Fitting a helical minibinder to an S-protein homolog

The surface this binder covers is made of several strands, a short helical stretch and the loop that ends the target chain. Leucine, isoleucine and aromatic side chains lie there among polar and charged ones. The target is an S-protein homolog from the mimosoid clade, and the binder is a helical minibinder of 80 residues. Every complex described here is modelled, and every binding outcome is a prediction drawn from those models rather than a measurement.

Target sequence: MSANSIKAILLITLSLLLAASDYGNATKVRVKNDLEEGQILTLSCSYYIADNTKTATVTGVLSGDQVKELSLDPNTTTTIDCSFKWGSSSYLFLLYSEYRDSPYCVPECTWSIKQDRPCRVDPNNSQIKYYCDSWIN

Starting binder: MSIEIRILKELKEALKEFLRDVMNNLNKMEEIAEKNGNEELVKAIENIKFKIKEQYYFLIFELSILQNALEEEEEEKKKQ

The two are predicted to dock like this:
């Protein structure tokens, strides 16, 4: 096998790996404001890595039915922990966890934020099409 | 509703109450440690709170997957 043929195979292989890496580098977690009466949802989300170091904070203000998209690198981000606020209500919620979500948030998952509960709305999940948690006071 | 689904719902509520109680106590201990200037203890309590919270959310999610599967099975039996 000639050295030119080996170089061509390596270049093609590297190009394919780079293209695949671009497709697989980000997971998206979406937050949808499904509050009643068009209430404004304020969120503040903190990103953490394996040693529990905070690496970023993302904030947002969502009017009714708006969606906020939070991107993460699933190879480094272990959790995203959020506060959700509307009116006089304020709740903490573990929006993303590597343990809970990494097999299922591929390439994305969505949380619907309702007054009484947050709901997962991922119809393509083969094990669960939807799931509602409850707020912890 | 089947007894299995009722048990799962009750278990999820019990876990929620357990988390609430543990977090309230850890928050009180953290306040004391902060007032005493014990930075090592504050960090240890924060790490414990984080670990317990993550395990709670994981367990609730896994129980919810099981509950949804049982509810779907129950709905399919009603269509026969």
């Amino acid at each position: 096998m000639s050295a030119n043929s080996i170089k061509a195979i390596l270049l093609i292989t590297l190009s394919l790996l780079l293209a695949a890496s671009d497709y697989g580098n980000a997971t998206k977690v979406r937050v949808k404001n499904d509050l009643e009466e068009g209430q404004i949802l304020t969120l503040s989300c903190s990103y953490y890595i394996a040693d529990n170091t905070k690496t970023a904070t993302v904030t947002g203000v969502l009017s009714g039915d708006q969606v906020k998209e939070l991107s993460l690198d699933p190879n480094t981000t272990t959790t995203i922990d959020c506060s959700f606020k509307w009116g006089s209500s304020s709740y903490l919620f573990l929006l993303y966890s590597e343990y809970r979500d990494s097999p299922y948030c591929v390439p994305e998952c969505t949380w619907s934020i309702k007054q009484d509960r947050p709901c997962r709305v991922d119809p393509n999940n083969s094990q669960i099409k939807y799931y509602c948690d409850s707020w912890i006071n | 509703m089947s007894i299995e689904i009722r048990i799962l719902k009750e278990l999820k509520e019990a876990l929620k109450e357990f988390l609430r109680d543990v977090m309230n106590n850890l928050n009180k201990m953290e306040e004391i440690a902060e007032k005493n200037g014990n930075e090592e203890l504050v960090k240890a309590i924060e790490n414990i709170k984080f670990k317990i919270k993550e395990q709670y959310y994981f367990l609730i999610f896994e129980l919810s997957i099981l509950q949804n599967a049982l509810e779907e099975e129950e709905e399919e039996k009603k269509k026969q």

At the start, the binder's second helix makes most of the contacts, while its first helix reaches the target's terminal loop around Ile136. Each step edits the parent, meaning the best binder so far.

Q: What happens with Leu19→Lys in the first helix, together with Ser64→Thr and Ile65→Lys in the second?

A: The variant scores below the parent. Binder Leu19, Ser64 and Ile65 rest against target Ile136, Tyr131 and Ile128, respectively, and the edited binder cannot be placed reliably. Putting charges beside hydrophobic isoleucines is a plausible cost, though the edits cannot be judged separately.

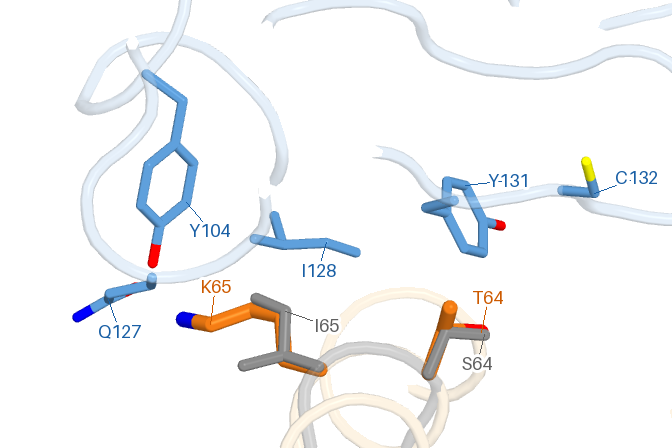
Ser64→Thr and Ile65→Lys laid onto the parent's pose near target Ile128 and Tyr131, with old side chains gray, new ones orange and target residues blue. Here and below, any dashes link polar atoms that lie close in one sampled model; a bond that most other predictions lack is treated as absent in the text.

Q: How about Glu54→Trp, Phe61→Gln and Asn68→Leu, all along the second helix?

A: The modelled interface deteriorates. In the parent, Glu54 hydrogen-bonds to target Ser97, Phe61 lies against target Arg100, Tyr104 and Tyr131, and Asn68 bonds to the backbone of target Tyr130. The variant's placement is uncertain, perhaps because it gives up both the polar groups and the ring behind those contacts.

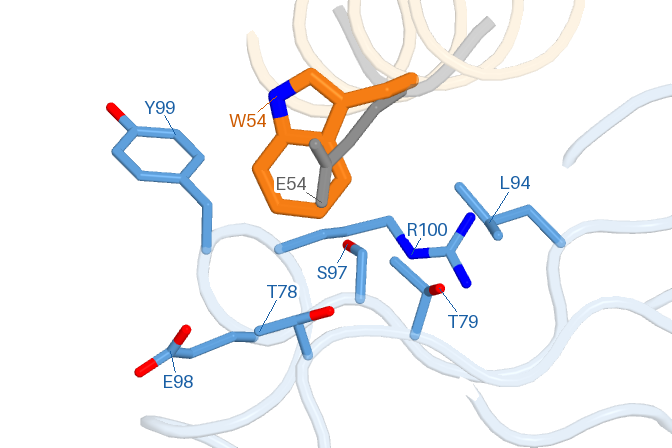
Glu54→Trp near target Leu94, Ser97 and Tyr99.

Q: What do Leu19→Asp, Tyr56→Ile and Phe58→Trp do?

A: Together they score below the parent. Binder Leu19 and Tyr56 both meet target Ile136, while Phe58 meets target Tyr99 and Arg100. No dependable arrangement emerges afterwards. A carboxylate beside Ile136 may be unwelcome, but the reshaped side chains at 56 and 58 could also contribute.

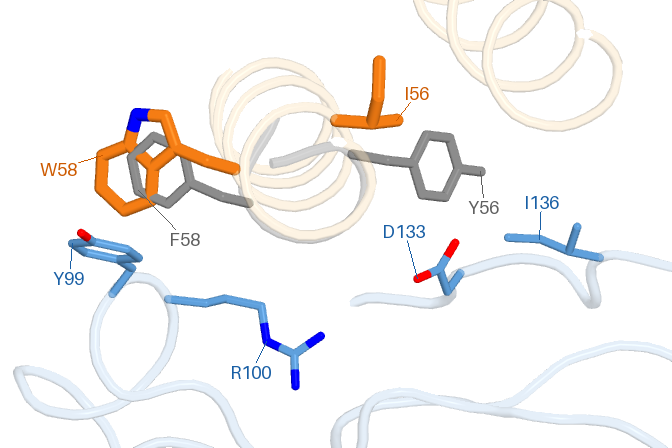
Phe58→Trp and Tyr56→Ile laid onto the parent's pose, with target Tyr99, Arg100 and Ile136.

Q: What follows from Glu62→Asp alone, in the second helix?

A: This also scores below the parent. Binder Glu62 only grazes target Tyr104, so its contact hardly explains why the variant lacks a clear placement. Aspartate keeps the charge but is shorter and less favorable in a helix, either of which might matter.

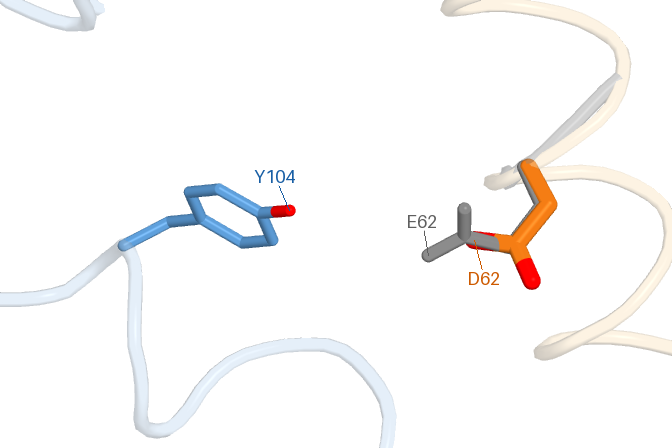
Glu62→Asp laid onto the parent's pose beside target Tyr104.

Q: And if Glu54→Arg reverses a charge in that helix?

A: The modelled interface deteriorates. Binder Glu54 sits against target Leu94 and Tyr99 while bonding to Ser97, and with arginine the complex becomes uncertain. A longer side chain that donates hydrogen bonds probably cannot stand in for this acceptor in the present pose.

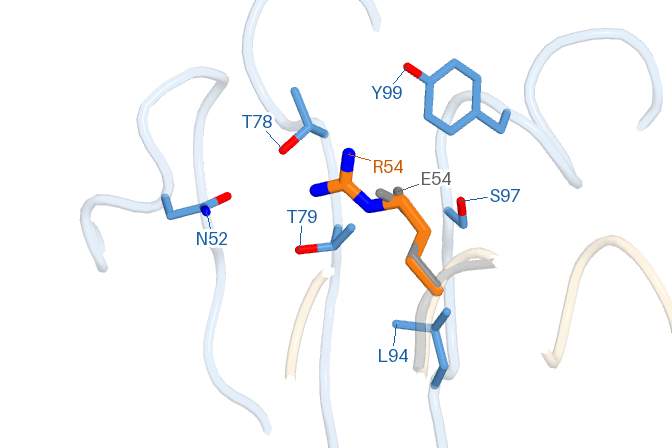
Glu54→Arg laid onto the parent's pose among target Leu94, Ser97 and Tyr99.

Q: Back in the first helix, how does Leu19→Met fare?

A: It scores above the starting design and becomes the parent. Methionine keeps leucine's contact with target Ile136, and the gains appear elsewhere: binder Gln55 and Glu62 hydrogen-bond to target Tyr99 and Tyr104, respectively, and binder Phe61 reaches target Arg120. An unbranched, flexible hydrophobic side chain may let the helices settle more comfortably.

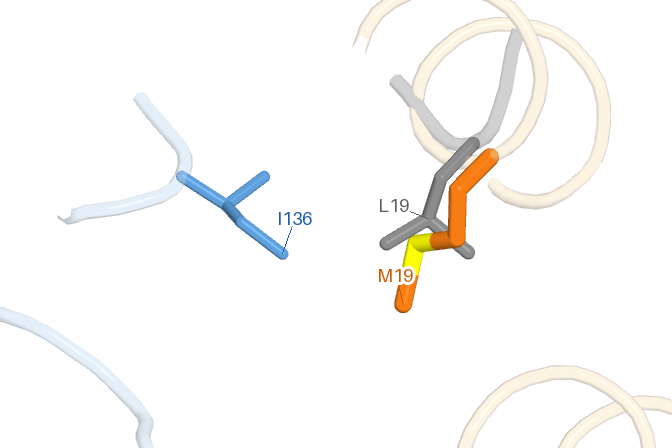
Leu19→Met beside target Ile136.

Q: With Met19 in place, what comes of Tyr57→Phe and Asn68→Gln?

A: The pair scores far below the parent. Binder Tyr57 lies against target Phe93, Leu94 and Arg100, and Asn68 bonds to the backbone of target Tyr130. Removing the hydroxyl and lengthening the amide leaves no trustworthy model of the complex, so we cannot tell which edit is responsible.

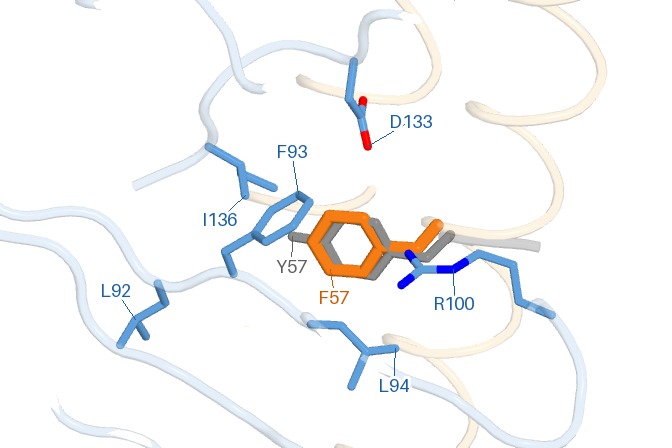
Tyr57→Phe near target Phe93, Leu94 and Arg100.

Q: What about Glu54→Lys with Phe61→Tyr?

A: The modelled interface deteriorates sharply. The parent's Glu54 still bonds to target Ser97, and its Phe61 is surrounded by target Arg100, Tyr104, Arg120, Ile128 and Tyr131. The variant finds no convincing position. Lysine may forfeit the serine bond, and an added hydroxyl may crowd the ring's neighbors.

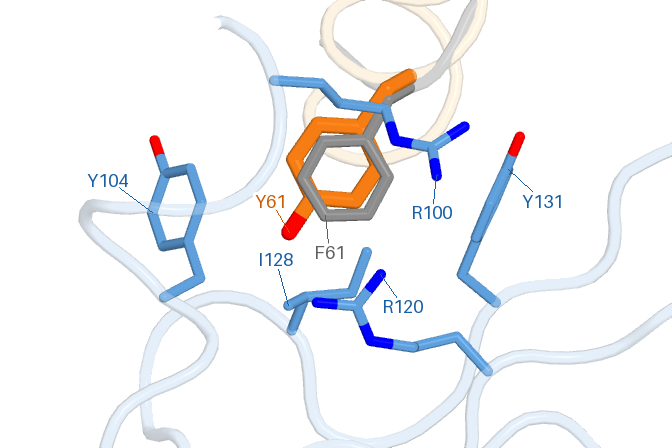
Phe61→Tyr laid onto the parent's pose among target Arg100, Tyr104, Arg120, Ile128 and Tyr131.

Q: Suppose the edits are Tyr57→Phe, Phe58→Glu and Asn68→Gln. What then?

A: This variant scores far above the parent, and all three edits carry forward. The binder shifts on the target. Its Phe57 now covers the strand residues Leu92, Phe93 and Leu94, while Gln68 has no lasting target contact. Where binder Phe58 lay against target Tyr99 and Arg100, Glu58 stays beside Tyr99 and hydrogen-bonds to Ser97. Binder Glu54 lets go of Ser97 and Tyr99, and Gln55 loses its bond to Tyr99. Meanwhile binder Met23 gains target Leu92, and binder Phe50 and Lys53 close in on target Asp81.

The other two edits scored far below this same parent on their own, so Phe58→Glu makes the difference in this combination. It probably favors the new pose by taking over the bond to Ser97.

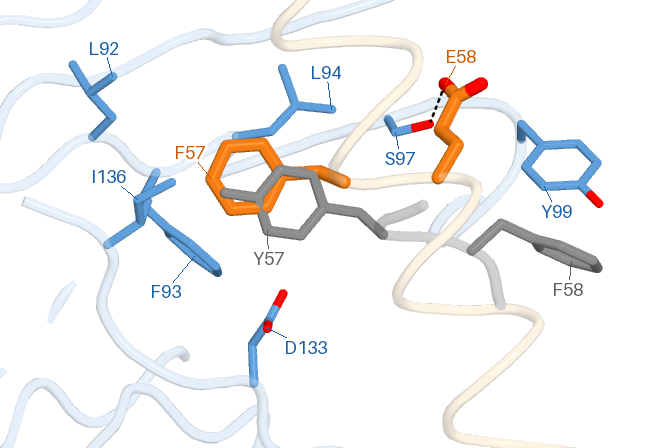
Tyr57→Phe and Phe58→Glu with target Leu92, Phe93, Leu94, Ser97 and Tyr99.

Q: How does this parent respond to Lys16→Glu, Lys51→Arg and Glu54→Ala?

A: Its modelled interface deteriorates. Binder position 16 still bonds to target Ser134, and position 51 still only brushes target Asn52. Ala54 touches target Leu94 but cannot make the hydrogen bond that Glu54 now forms with target Thr79. That loss, or a new negative charge near target Asp133, could be the cost.

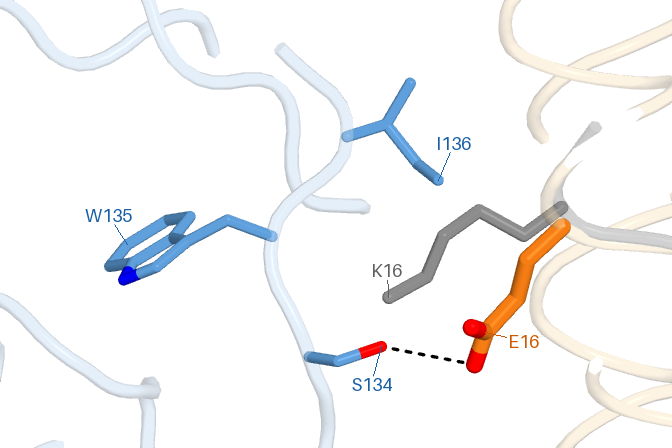
Lys16→Glu beside target Ser134, Trp135 and Ile136.

Q: What does Glu62→Pro do in the second helix?

A: It scores far below the parent. Since the shift, binder Glu62 both leans on target Tyr99 and hydrogen-bonds to it. Proline cannot make that bond and lacks the backbone hydrogen that a helix relies on, which likely explains why the variant has no reliable placement.

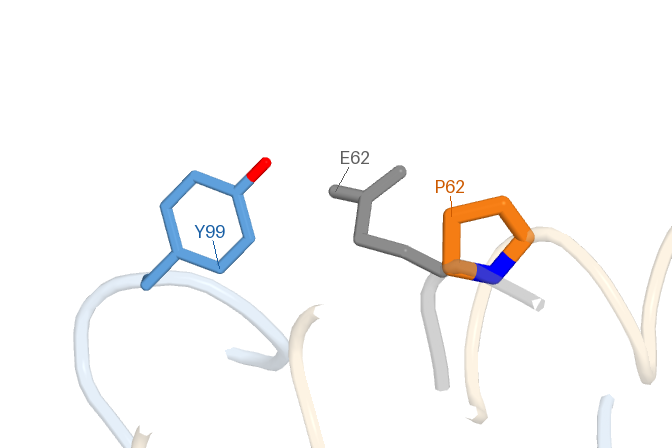
Glu62→Pro beside target Tyr99.

Q: How do Glu54→Lys and Phe61→Tyr fare on the current parent?

A: The modelled interface improves, and both edits are kept. Binder Lys54 gives up the bond to target Thr79 and only skims Thr79 and Leu94. Tyr61 meets target Arg100 and Tyr131, just as Phe61 does. These contacts do not explain the gain, but they suggest why a pair that earlier scored far below its parent is now tolerated: Glu58 holds the serine bond, and position 61 is less enclosed.

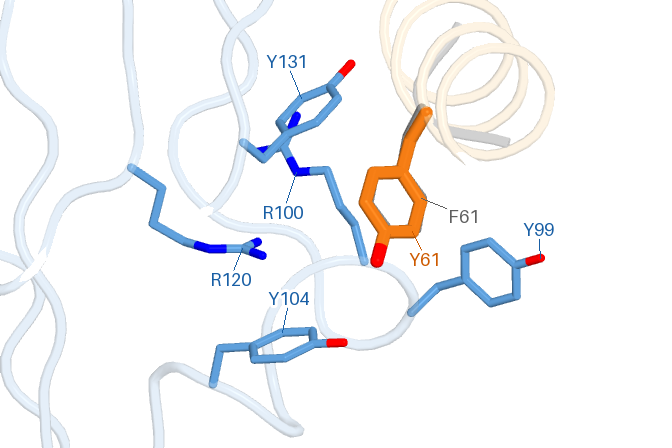
Phe61→Tyr near target Arg100, Tyr104 and Tyr131.

Q: What is the effect of Phe50→His with Glu58→Leu?

A: The result falls far below the parent. Binder His50 keeps phenylalanine's target neighbors Tyr48, Asn52, Thr79 and Asp81, and hydrogen-bonds to the last two. Binder Lys54 also gains a bond to Asn52. But Leu58 leaves target Ser97 and Tyr99 for Leu94, and binder Lys16 loses target Ser134. The new bonds apparently do not repay the losses, though neither edit is tested alone.

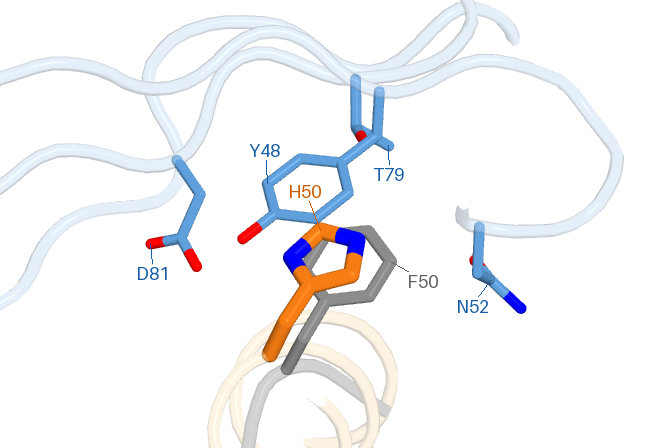
Phe50→His among target Tyr48, Asn52, Thr79 and Asp81.

Q: And Phe57→Asn by itself, midway along the second helix?

A: The modelled interface deteriorates greatly. Binder Phe57 spans target Leu92, Phe93 and Leu94 on the strand and Asp133 and Ile136 in the loop, whereas asparagine reaches only Leu94. The first helix loosens too, with Lys16 losing target Ser134 and Ile136, and Met23 losing target Leu92. A small polar side chain seems unable to fill this largely hydrophobic site.

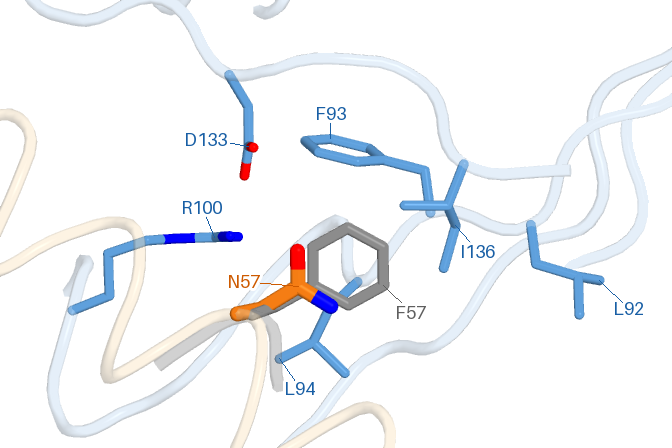
Phe57→Asn with target Leu92, Phe93, Leu94, Asp133 and Ile136.

Q: Where do Tyr56→Phe and Ile60→Ala leave the design?

A: It scores below the parent. The ring at binder position 56 still meets target Ile136. Ile60 lightly touches target Tyr131 and Asp133, while alanine keeps only the touch on Tyr131, and the bond from binder Lys16 to target Ser134 disappears. The lost bulk or the lost hydroxyl may help seat the terminal loop.

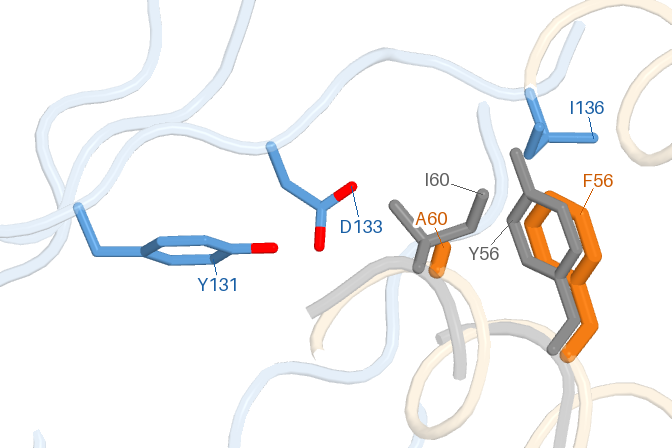
Tyr56→Phe and Ile60→Ala near target Tyr131, Asp133 and Ile136.

Q: What happens when Arg20→Lys in the first helix accompanies Phe57→His?

A: The variant scores far below the parent. Binder position 20 moves from target Asn137 to Ile136. His57 keeps target Phe93 and Leu94 and bonds to Asp133, but no longer reaches Leu92 or Ile136. Binder Lys16 and Met23 lose the same contacts as with Asn57, which hints that the smaller, more polar ring is at fault.

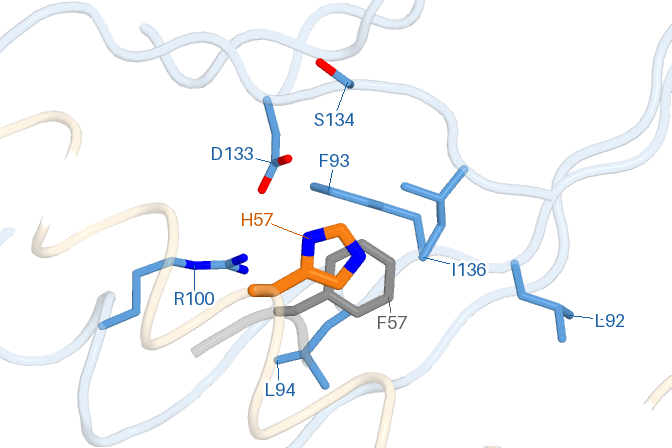
Phe57→His with target Phe93, Leu94, Asp133 and Ile136.

Q: What about Arg20→Ser with Lys54→Glu?

A: The modelled interface deteriorates markedly. Binder Glu54 recovers its bond to target Thr79, but Ser20 loses arginine's contact with target Asn137 and scarcely reaches Ile136. Binder Lys16 comes away from the loop, and Glu58 sits less closely against target Ser97. Both the shorter reach at 20 and the more negative overall charge could contribute.

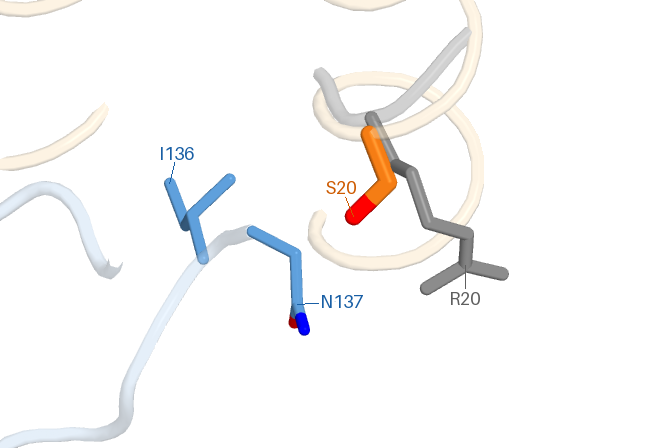
Arg20→Ser beside target Ile136 and Asn137.

Q: How do Met19→Phe, Phe57→Met and Tyr61→Phe fare together?

A: They score far below the parent. Binder Phe19 keeps target Ile136, and Phe61 keeps target Arg100 and Tyr131. Met57 holds target Phe93, Leu94 and Ile136 but misses Leu92 and Asp133, and binder Lys16 and Met23 again lose their contacts. Hydrophobicity without a broad ring may be insufficient at 57, although the other edits could share the blame.

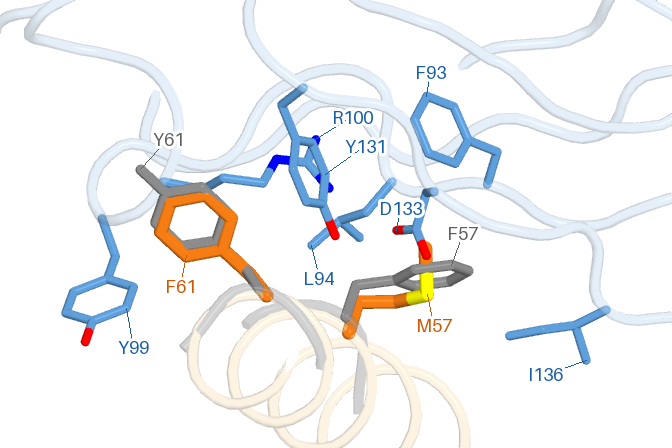
Phe57→Met and Tyr61→Phe with target Phe93, Leu94, Arg100, Tyr131 and Ile136.

The best design overall carries Leu19→Met, Glu54→Lys, Tyr57→Phe, Phe58→Glu, Phe61→Tyr and Asn68→Gln. It scores far above the start, and its interface is predicted with confidence.

Final binder: MSIEIRILKELKEALKEFMRDVMNNLNKMEEIAEKNGNEELVKAIENIKFKIKKQYFELIYELSILQQALEEEEEEKKKQ

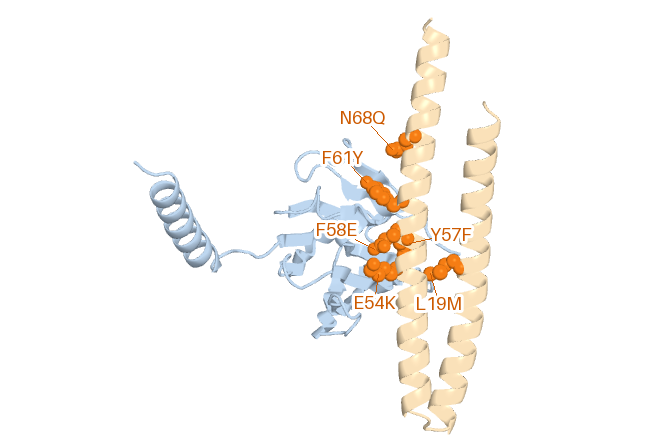
The whole final complex, with the target pale blue, the binder pale orange and side chains that differ from the start as orange spheres.

For this target, the predictions favor a phenylalanine at binder position 57, bridging the hydrophobic strand and the terminal loop, next to a glutamate at 58 that bonds to target Ser97. Around them, the best model has Phe50 against target Tyr48, Lys53 in a salt bridge with target Asp81, Tyr61 against target Arg100 and Tyr131, and Glu62 bonded to target Tyr99. Lys54 and Tyr61 are favored as a pair, and only after the pose has shifted.

At the terminal loop, the predictions favor Met19 and an aromatic residue at 56 against target Ile136. Long side chains from the first helix complete this edge, with Lys16 reaching target Ser134, Arg20 reaching Asn137 and Met23 reaching Leu92 on the nearby strand.

They argue against a small polar residue at 57 and against proline at 62, where aspartate also fares poorly in the starting design. With less certainty, because the edits come in groups, they disfavor a charge at 19, histidine or methionine at 57, and leucine at 58. Extra hydrogen bonds do not ensure stronger predicted binding, and an edit rejected in one pose can be worth trying in another.